Student: The target is an integrase zinc-binding domain-containing protein from Sesamum: MTLSWTTPIVRFLREGTLPKDFKEARKMKIRSAWFVLIDGDLYKRGFSSPLLKCLNPDKVEYVLREIHEGSCGNHFGARSLSKKVLRQGYYWPTMIKDASALVRKCAPC

The starting nanobody, numbered sequentially along its chain, is: QVQLQESGGGLVQPGGSLRLSCAASGSTSSIDQYGWYRQPPGKQREWVATINSGGGTGYADSVKGRFAISRDNAKNTVYLQMNDLKPEDTAVYYCNAVVGNRASWGQGTQVTVSS

Tutor: All structures and binding changes here are computed predictions, with none confirmed by measurement.

Student: Explain whether the binder's Arg102→Phe mutant gains or loses affinity compared with the starting design.

Tutor: It gains predicted affinity. In CDR3, Arg102 hydrogen-bonds to the backbone of target Leu13 and rests against target Leu37. Phenylalanine gives up the bond but keeps the Leu37 contact, so an aromatic ring may suit this nonpolar spot better than a flexible, charged chain. This mutant becomes the reference, the design that new mutations are made on and compared with.

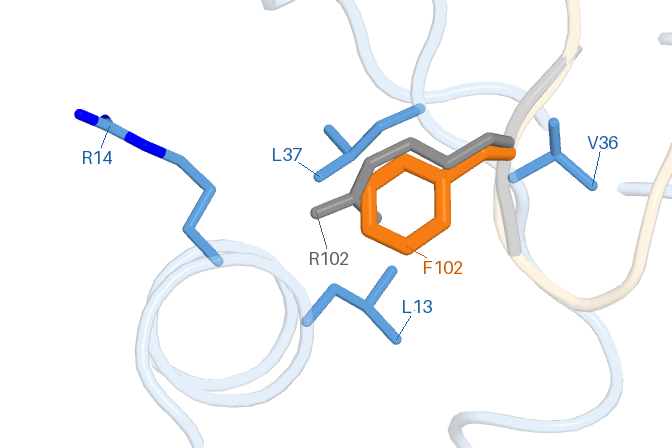
Arg102→Phe, with the old side chain gray, the new one orange, and target Leu13, Arg14, Val36 and Leu37 blue. Each close-up shows one of several predicted models, with close polar atoms joined by dashes; the text goes by what most predictions agree on, which may be fewer bonds.

Student: Does Thr50→Val improve binding?

Tutor: No, it makes predicted binding worse. Thr50 in CDR2 lies against target Ser48, and valine touches Ser49 too. However, binder Trp47 loses its contact with Ser49, and the backbone of binder Gly56 loses its hydrogen bond to Ser48. Replacing a hydroxyl with a methyl may unsettle the fit against this polar loop.

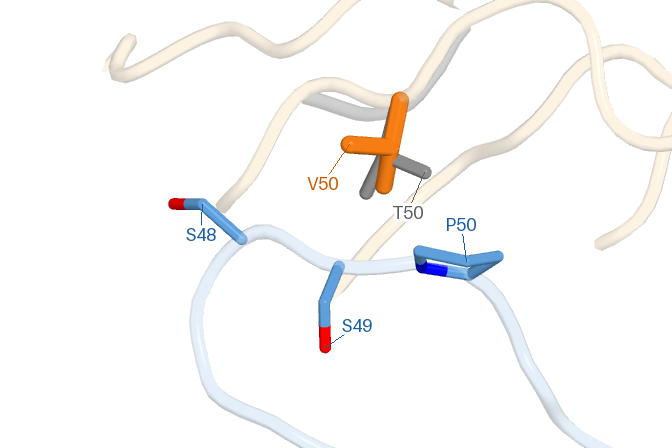
Thr50→Val beside target Ser48, Ser49 and Pro50.

Student: In what direction, if any, would Thr50→Ser with Phe102→Val move binding?

Tutor: Downward, in the prediction. Ser50 still meets target Ser48, but Val102 leaves target Leu37 and only grazes Val36. Binder Ala103 also loses its backbone bond to Leu37. New contacts from binder Tyr37 to target Leu51 and binder Val98 to target Arg45 evidently don't compensate. A loosened CDR3 is plausible, though either mutation could contribute.

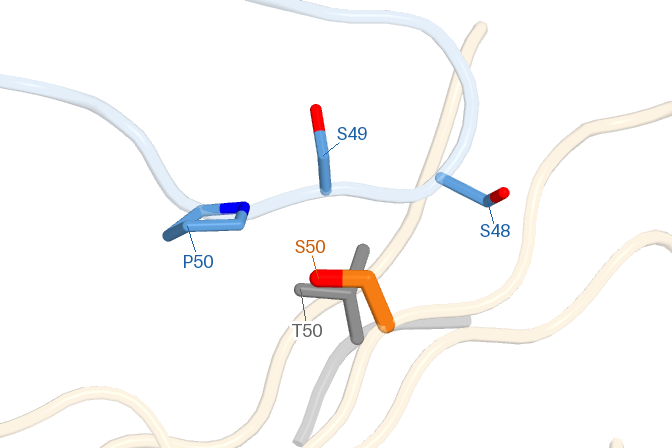
Thr50→Ser with target Ser48, Ser49 and Pro50.

Student: Relative to the reference, would Gly56→Gln with Gly58→Val raise or lower binding?

Tutor: It is expected to lower it. In CDR2, Val58 settles against target Ser48, which Gly58 hardly reaches, but position 56 loses its backbone hydrogen bond to that serine. Binder Trp47 and Val98 also lose their packing against target Ser49 and Leu51, respectively. One or both glycines may provide room or flexibility that the loop needs.

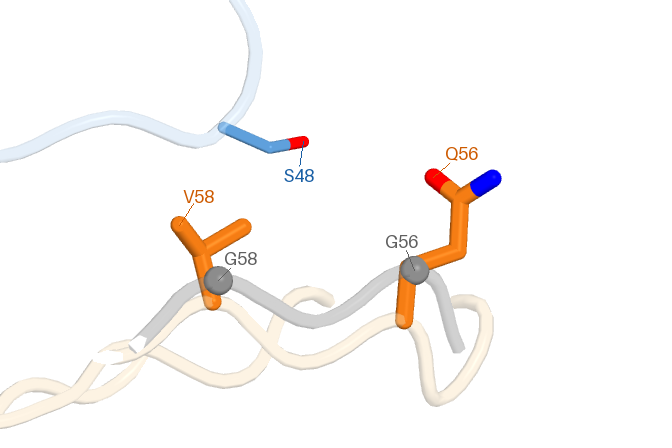
Gly56→Gln and Gly58→Val near target Ser48.

Student: True or false: Gly58→Gln with Val98→Glu would boost affinity.

Tutor: False; predicted affinity drops sharply. In the reference, Gly58 skims target Ser48, while Val98 in CDR3 sits against target Leu51. The mutant has no reliably modelled placement, so its contacts are unknown. A charge beside leucine could be costly, but this pair alone cannot assign the blame.

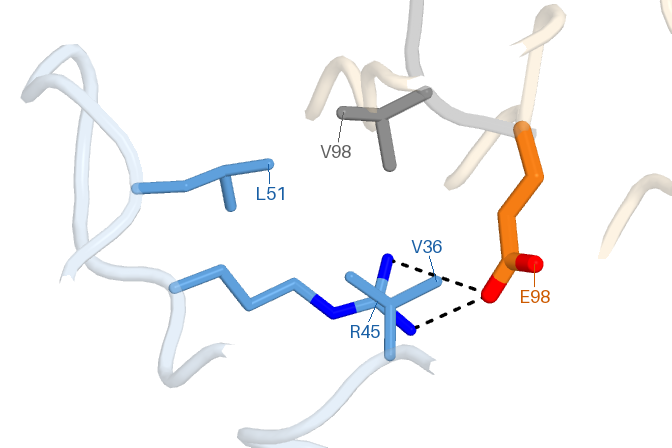
Val98→Glu with target Val36, Arg45 and Leu51.

Student: Explain whether Phe102→Met gains or loses affinity.

Tutor: It loses a great deal of predicted affinity. Where Phe102 presses against target Leu37, methionine only brushes Val36 and Leu37. Both side chains are hydrophobic, which suggests that the ring's broad, rigid shape matters beyond its greasiness.

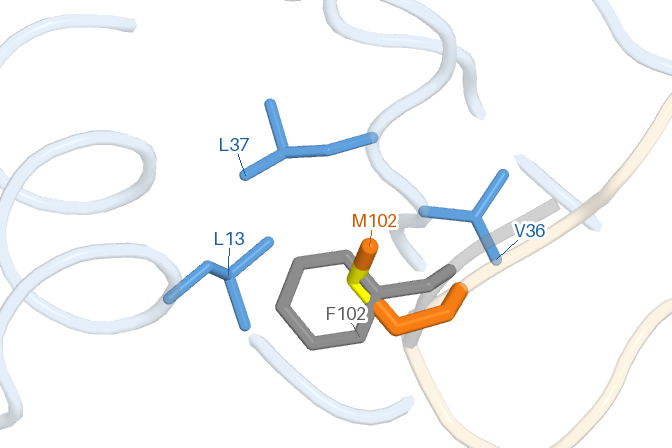
Phe102→Met near target Leu13, Val36 and Leu37.

Student: Does Asn101→Met improve binding?

Tutor: No, computed binding is far worse. Asn101 in CDR3 nestles against target Leu13, hydrogen-bonds to the backbones of target Ser32 and Phe35, and pairs its own backbone with that of target Leu37. Methionine lacks the side-chain amide that can satisfy exposed backbone groups. That may explain the loss, although the mutant's position is too uncertain to describe.

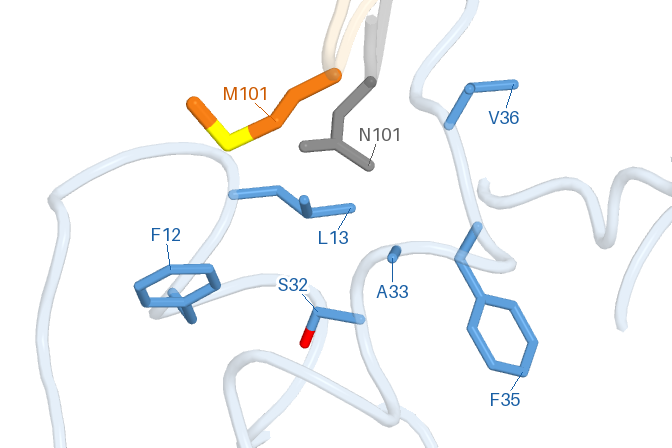
Asn101→Met among target residues including Leu13, Ser32 and Phe35.

Student: Which way, if any, would Asp32→Tyr move binding?

Tutor: Downward, as modelled. Asp32 in CDR1 lies against target Arg45 and forms a salt bridge with it. Tyrosine makes only glancing contact with target Arg45, Gly46 and Phe47, and a hydrogen bond from binder Gln44 to target Tyr90 disappears too. A larger, neutral side chain seems a poor substitute for the charge pair.

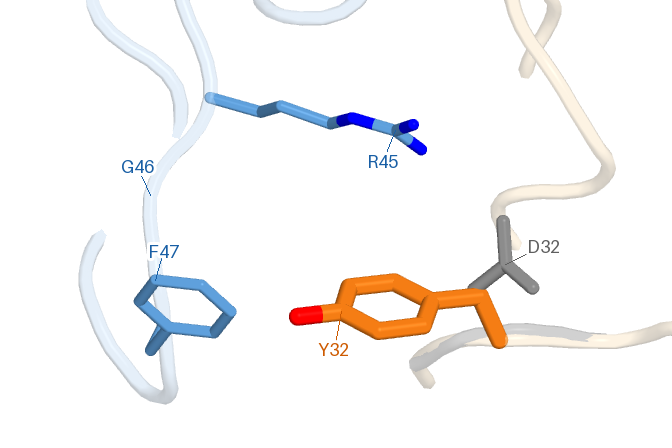
Asp32→Tyr beside target Arg45, Gly46 and Phe47.

Student: Would Gly100→Arg with Phe102→Ala be expected to raise or lower binding?

Tutor: Lower it, and by a lot, according to the prediction. In the reference's CDR3, the Gly100 backbone bonds to target Arg45 and Phe102 covers target Leu37. No dependable arrangement emerges for the mutant. Alanine removes the ring, and arginine could be repelled by Arg45, but the two effects can't be separated.

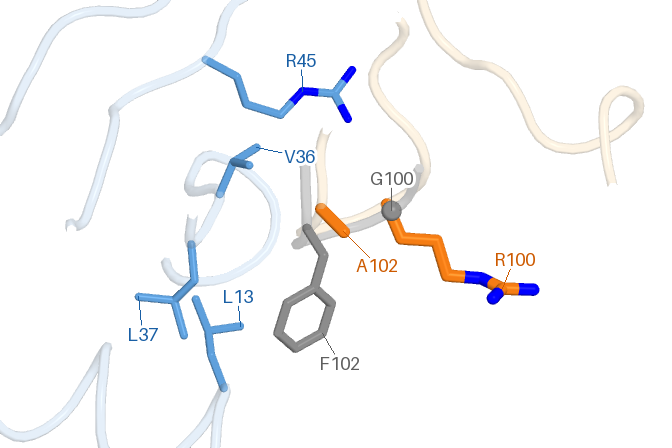
Gly100→Arg and Phe102→Ala with target Leu13, Val36, Leu37 and Arg45.

Student: True or false: Asn96→Ser would boost affinity.

Tutor: False; predicted affinity stays about level. Asn96, at the base of CDR3, only just reaches target Ile38 and Leu51, and serine keeps a faint contact with Leu51. There is apparently little to lose by shortening it. The reference still carries only Arg102→Phe.

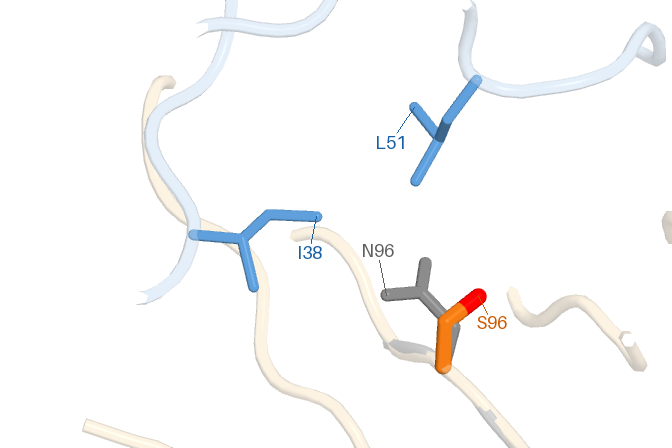
Asn96→Ser near target Ile38 and Leu51.

Student: Explain whether Val98→Glu alone gains or loses affinity.

Tutor: It loses heavily in predicted affinity. Val98 makes a nonpolar contact with target Leu51, whereas the glutamate mutant can't be placed with confidence. Stripping water from a carboxylate to set it against leucine is a likely penalty. This mutation is enough for a large drop without the earlier Gly58→Gln.

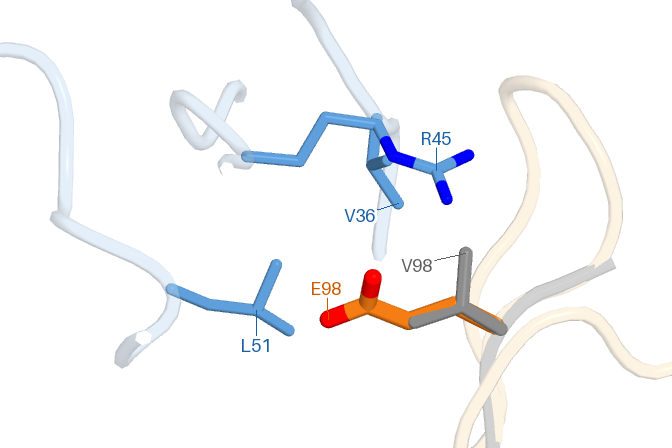
Val98→Glu, laid onto the reference's pose, with target Val36, Arg45 and Leu51.

Student: Does Asn96→Asp improve binding?

Tutor: No, it weakens predicted binding. Of asparagine's light contacts with target Ile38 and Leu51, aspartate retains only the latter, and binder Val98 no longer rests on Leu51. Since serine is tolerated here, the likely problem is a negative charge beside this hydrophobic patch.

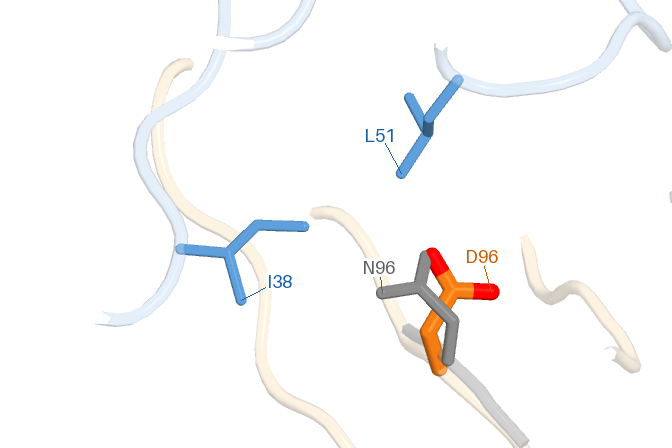
Asn96→Asp near target Ile38 and Leu51.

Student: In what direction, if any, would Gly100→Gln move binding?

Tutor: In neither; modelled binding roughly stays put. Glycine and glutamine both hydrogen-bond to target Arg45 through their backbone, which presumably explains why the added side chain matters little. The reference keeps glycine.

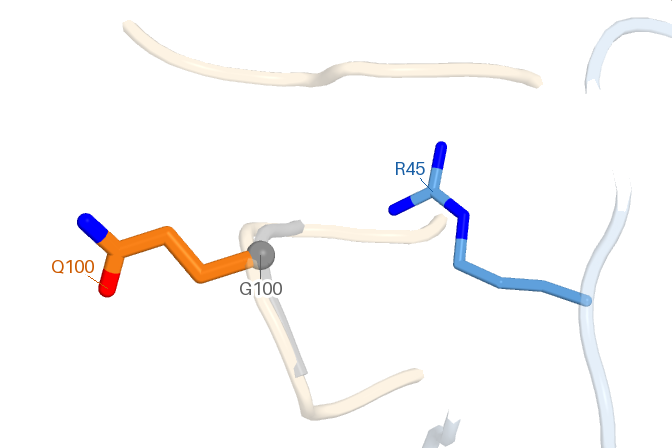
Gly100→Gln beside target Arg45.

Student: Relative to the reference, would Ser30→Pro raise or lower binding?

Tutor: It is predicted to raise it. Neither residue at this CDR1 position has a lasting contact with the target. Elsewhere, target Arg45 gains a hydrogen bond from binder Gln33 and loses the one from binder Gly100. Proline restricts the backbone and might hold CDR1 in a useful shape, though the contacts don't establish that. The reference now carries Pro30 and Phe102.

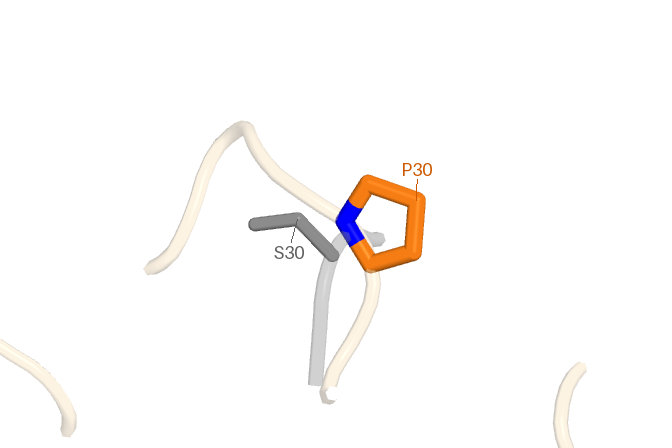
Ser30→Pro, with no target residue close enough to be drawn.

Student: True or false: Gly100→Ser would boost affinity.

Tutor: False; computed affinity is essentially level. In this reference, Gly100 only skims target Val36 and Arg45. Serine restores the backbone bond to Arg45, while binder Gly56 loses its bond to target Ser48. The changes may offset each other, and the mutation isn't kept.

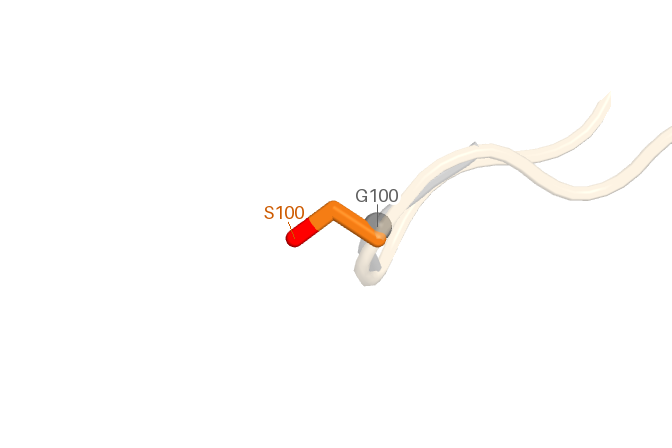
Gly100→Ser, with no target residue near enough to appear.

Student: Explain whether Asn101→Phe with Ala103→Lys gains or loses affinity.

Tutor: It suffers a large predicted loss. In the reference, both CDR3 residues pair their backbones with target Leu37. Asn101 also touches target Leu13 and bonds to the Ser32 and Phe35 backbones, while Ala103 meets target Ile38. The mutant yields no trustworthy complex. Two bulky replacements, one of them charged, may obstruct this close approach to the target's strand, but their separate roles are unknown.

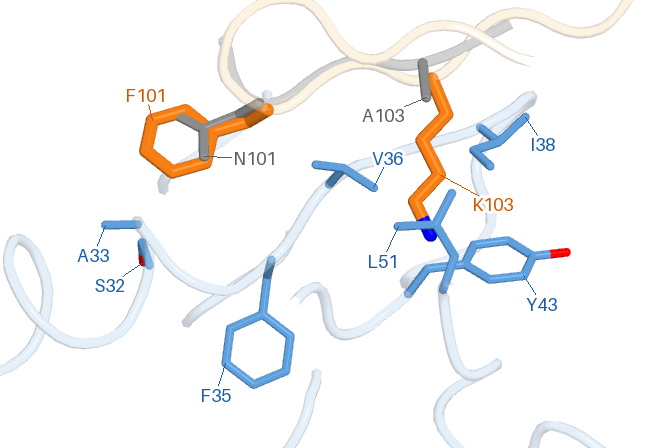
Asn101→Phe and Ala103→Lys, laid onto the reference's pose, with target residues including Ser32, Phe35 and Ile38.

Student: Does Thr50→His improve binding?

Tutor: No, it makes predicted binding much worse. In this reference, Thr50 touches target Ser48 and hydrogen-bonds to the Ser49 backbone. Histidine contacts both serines and bonds to the Ser48 backbone instead. Binder Gly100 regains its bond to target Arg45, but binder Gln33, Trp47 and Gly56 lose their links to target Arg45, Ser49 and Ser48, respectively. The ring is probably too large to fit without disturbing its neighbors.

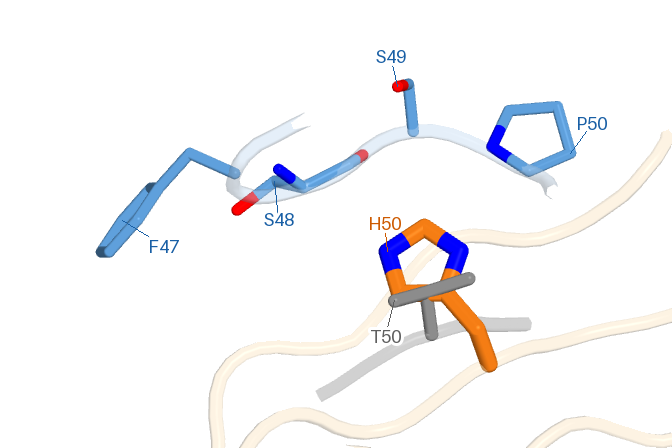
Thr50→His against target Phe47, Ser48, Ser49 and Pro50.

Student: Which way, if any, would Asn52→Asp with Phe102→Tyr move binding?

Tutor: Upward, by the prediction. Asn52 in CDR2 hydrogen-bonds to target Ser48 and the Phe47 backbone. Aspartate lies against both residues and bonds to Ser48's side chain and backbone, while Tyr102 keeps the ring's contact with target Leu37. Binder Gln33 switches its bond from target Arg45 to the Gly46 backbone, binder Thr50 adds packing against target Ser49, and binder Gly56 loses its bond to Ser48. A carboxylate is a good acceptor for both hydroxyl and backbone NH groups, which may help, but neither mutation is tested alone. Both are kept.

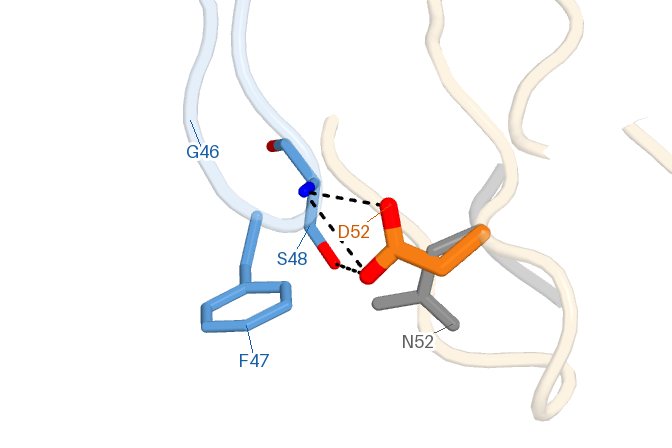
Asn52→Asp beside target Gly46, Phe47 and Ser48.

Student: Which design comes out best overall?

Tutor: The one carrying Ser30→Pro, Asn52→Asp and Arg102→Tyr, which is predicted to bind far better than the start and has a confidently modelled interface: QVQLQESGGGLVQPGGSLRLSCAASGSTSPIDQYGWYRQPPGKQREWVATIDSGGGTGYADSVKGRFAISRDNAKNTVYLQMNDLKPEDTAVYYCNAVVGNYASWGQGTQVTVSS

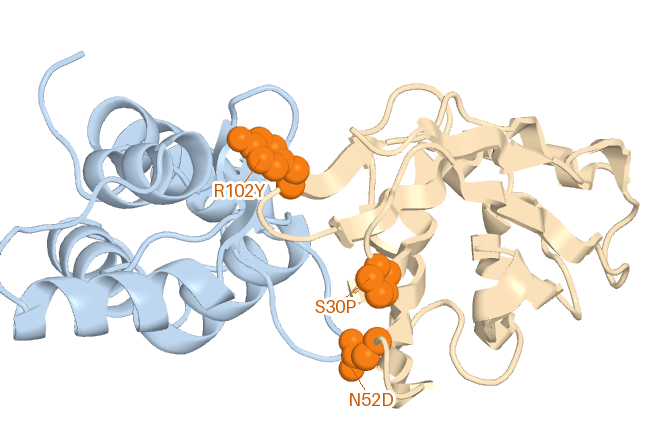
The whole final complex, with the target pale blue, the binder pale orange, and side chains that differ from the start as orange spheres.

Student: So what does this target want from a binder?

Tutor: Along the target's Val36 to Ile38 strand, the predictions favor a closely paired CDR3. Binder Asn101 and Ala103 make backbone bonds with target Leu37, and an aromatic ring at binder position 102 rests on that leucine. Asn101 also holds target Leu13, while Ala103 and framework Trp105 cover target Ile38.

Along the target's Arg45 to Leu51 loop, they favor compact polar partners: binder Asp32 for the salt bridge to Arg45, Gln33 for the Gly46 backbone, and Thr50 and Asp52 around Ser48, with Asp52 supported only alongside Tyr102. Further along, binder Trp47 lies on target Ser49 and Pro50, and target Leu51 takes a nonpolar contact from binder Val98 and a hydrogen bond to its backbone from binder Tyr37. Binder Pro30 appears to help indirectly.

The predictions tolerate serine at binder position 96, and serine or glutamine at 100, without gain. They disfavor negative charge at 96 or 98, valine or histidine at 50, tyrosine at 32, a bulky hydrophobic residue at 101, loss of the ring at 102, and the paired replacement of glycines 56 and 58 with glutamine and valine.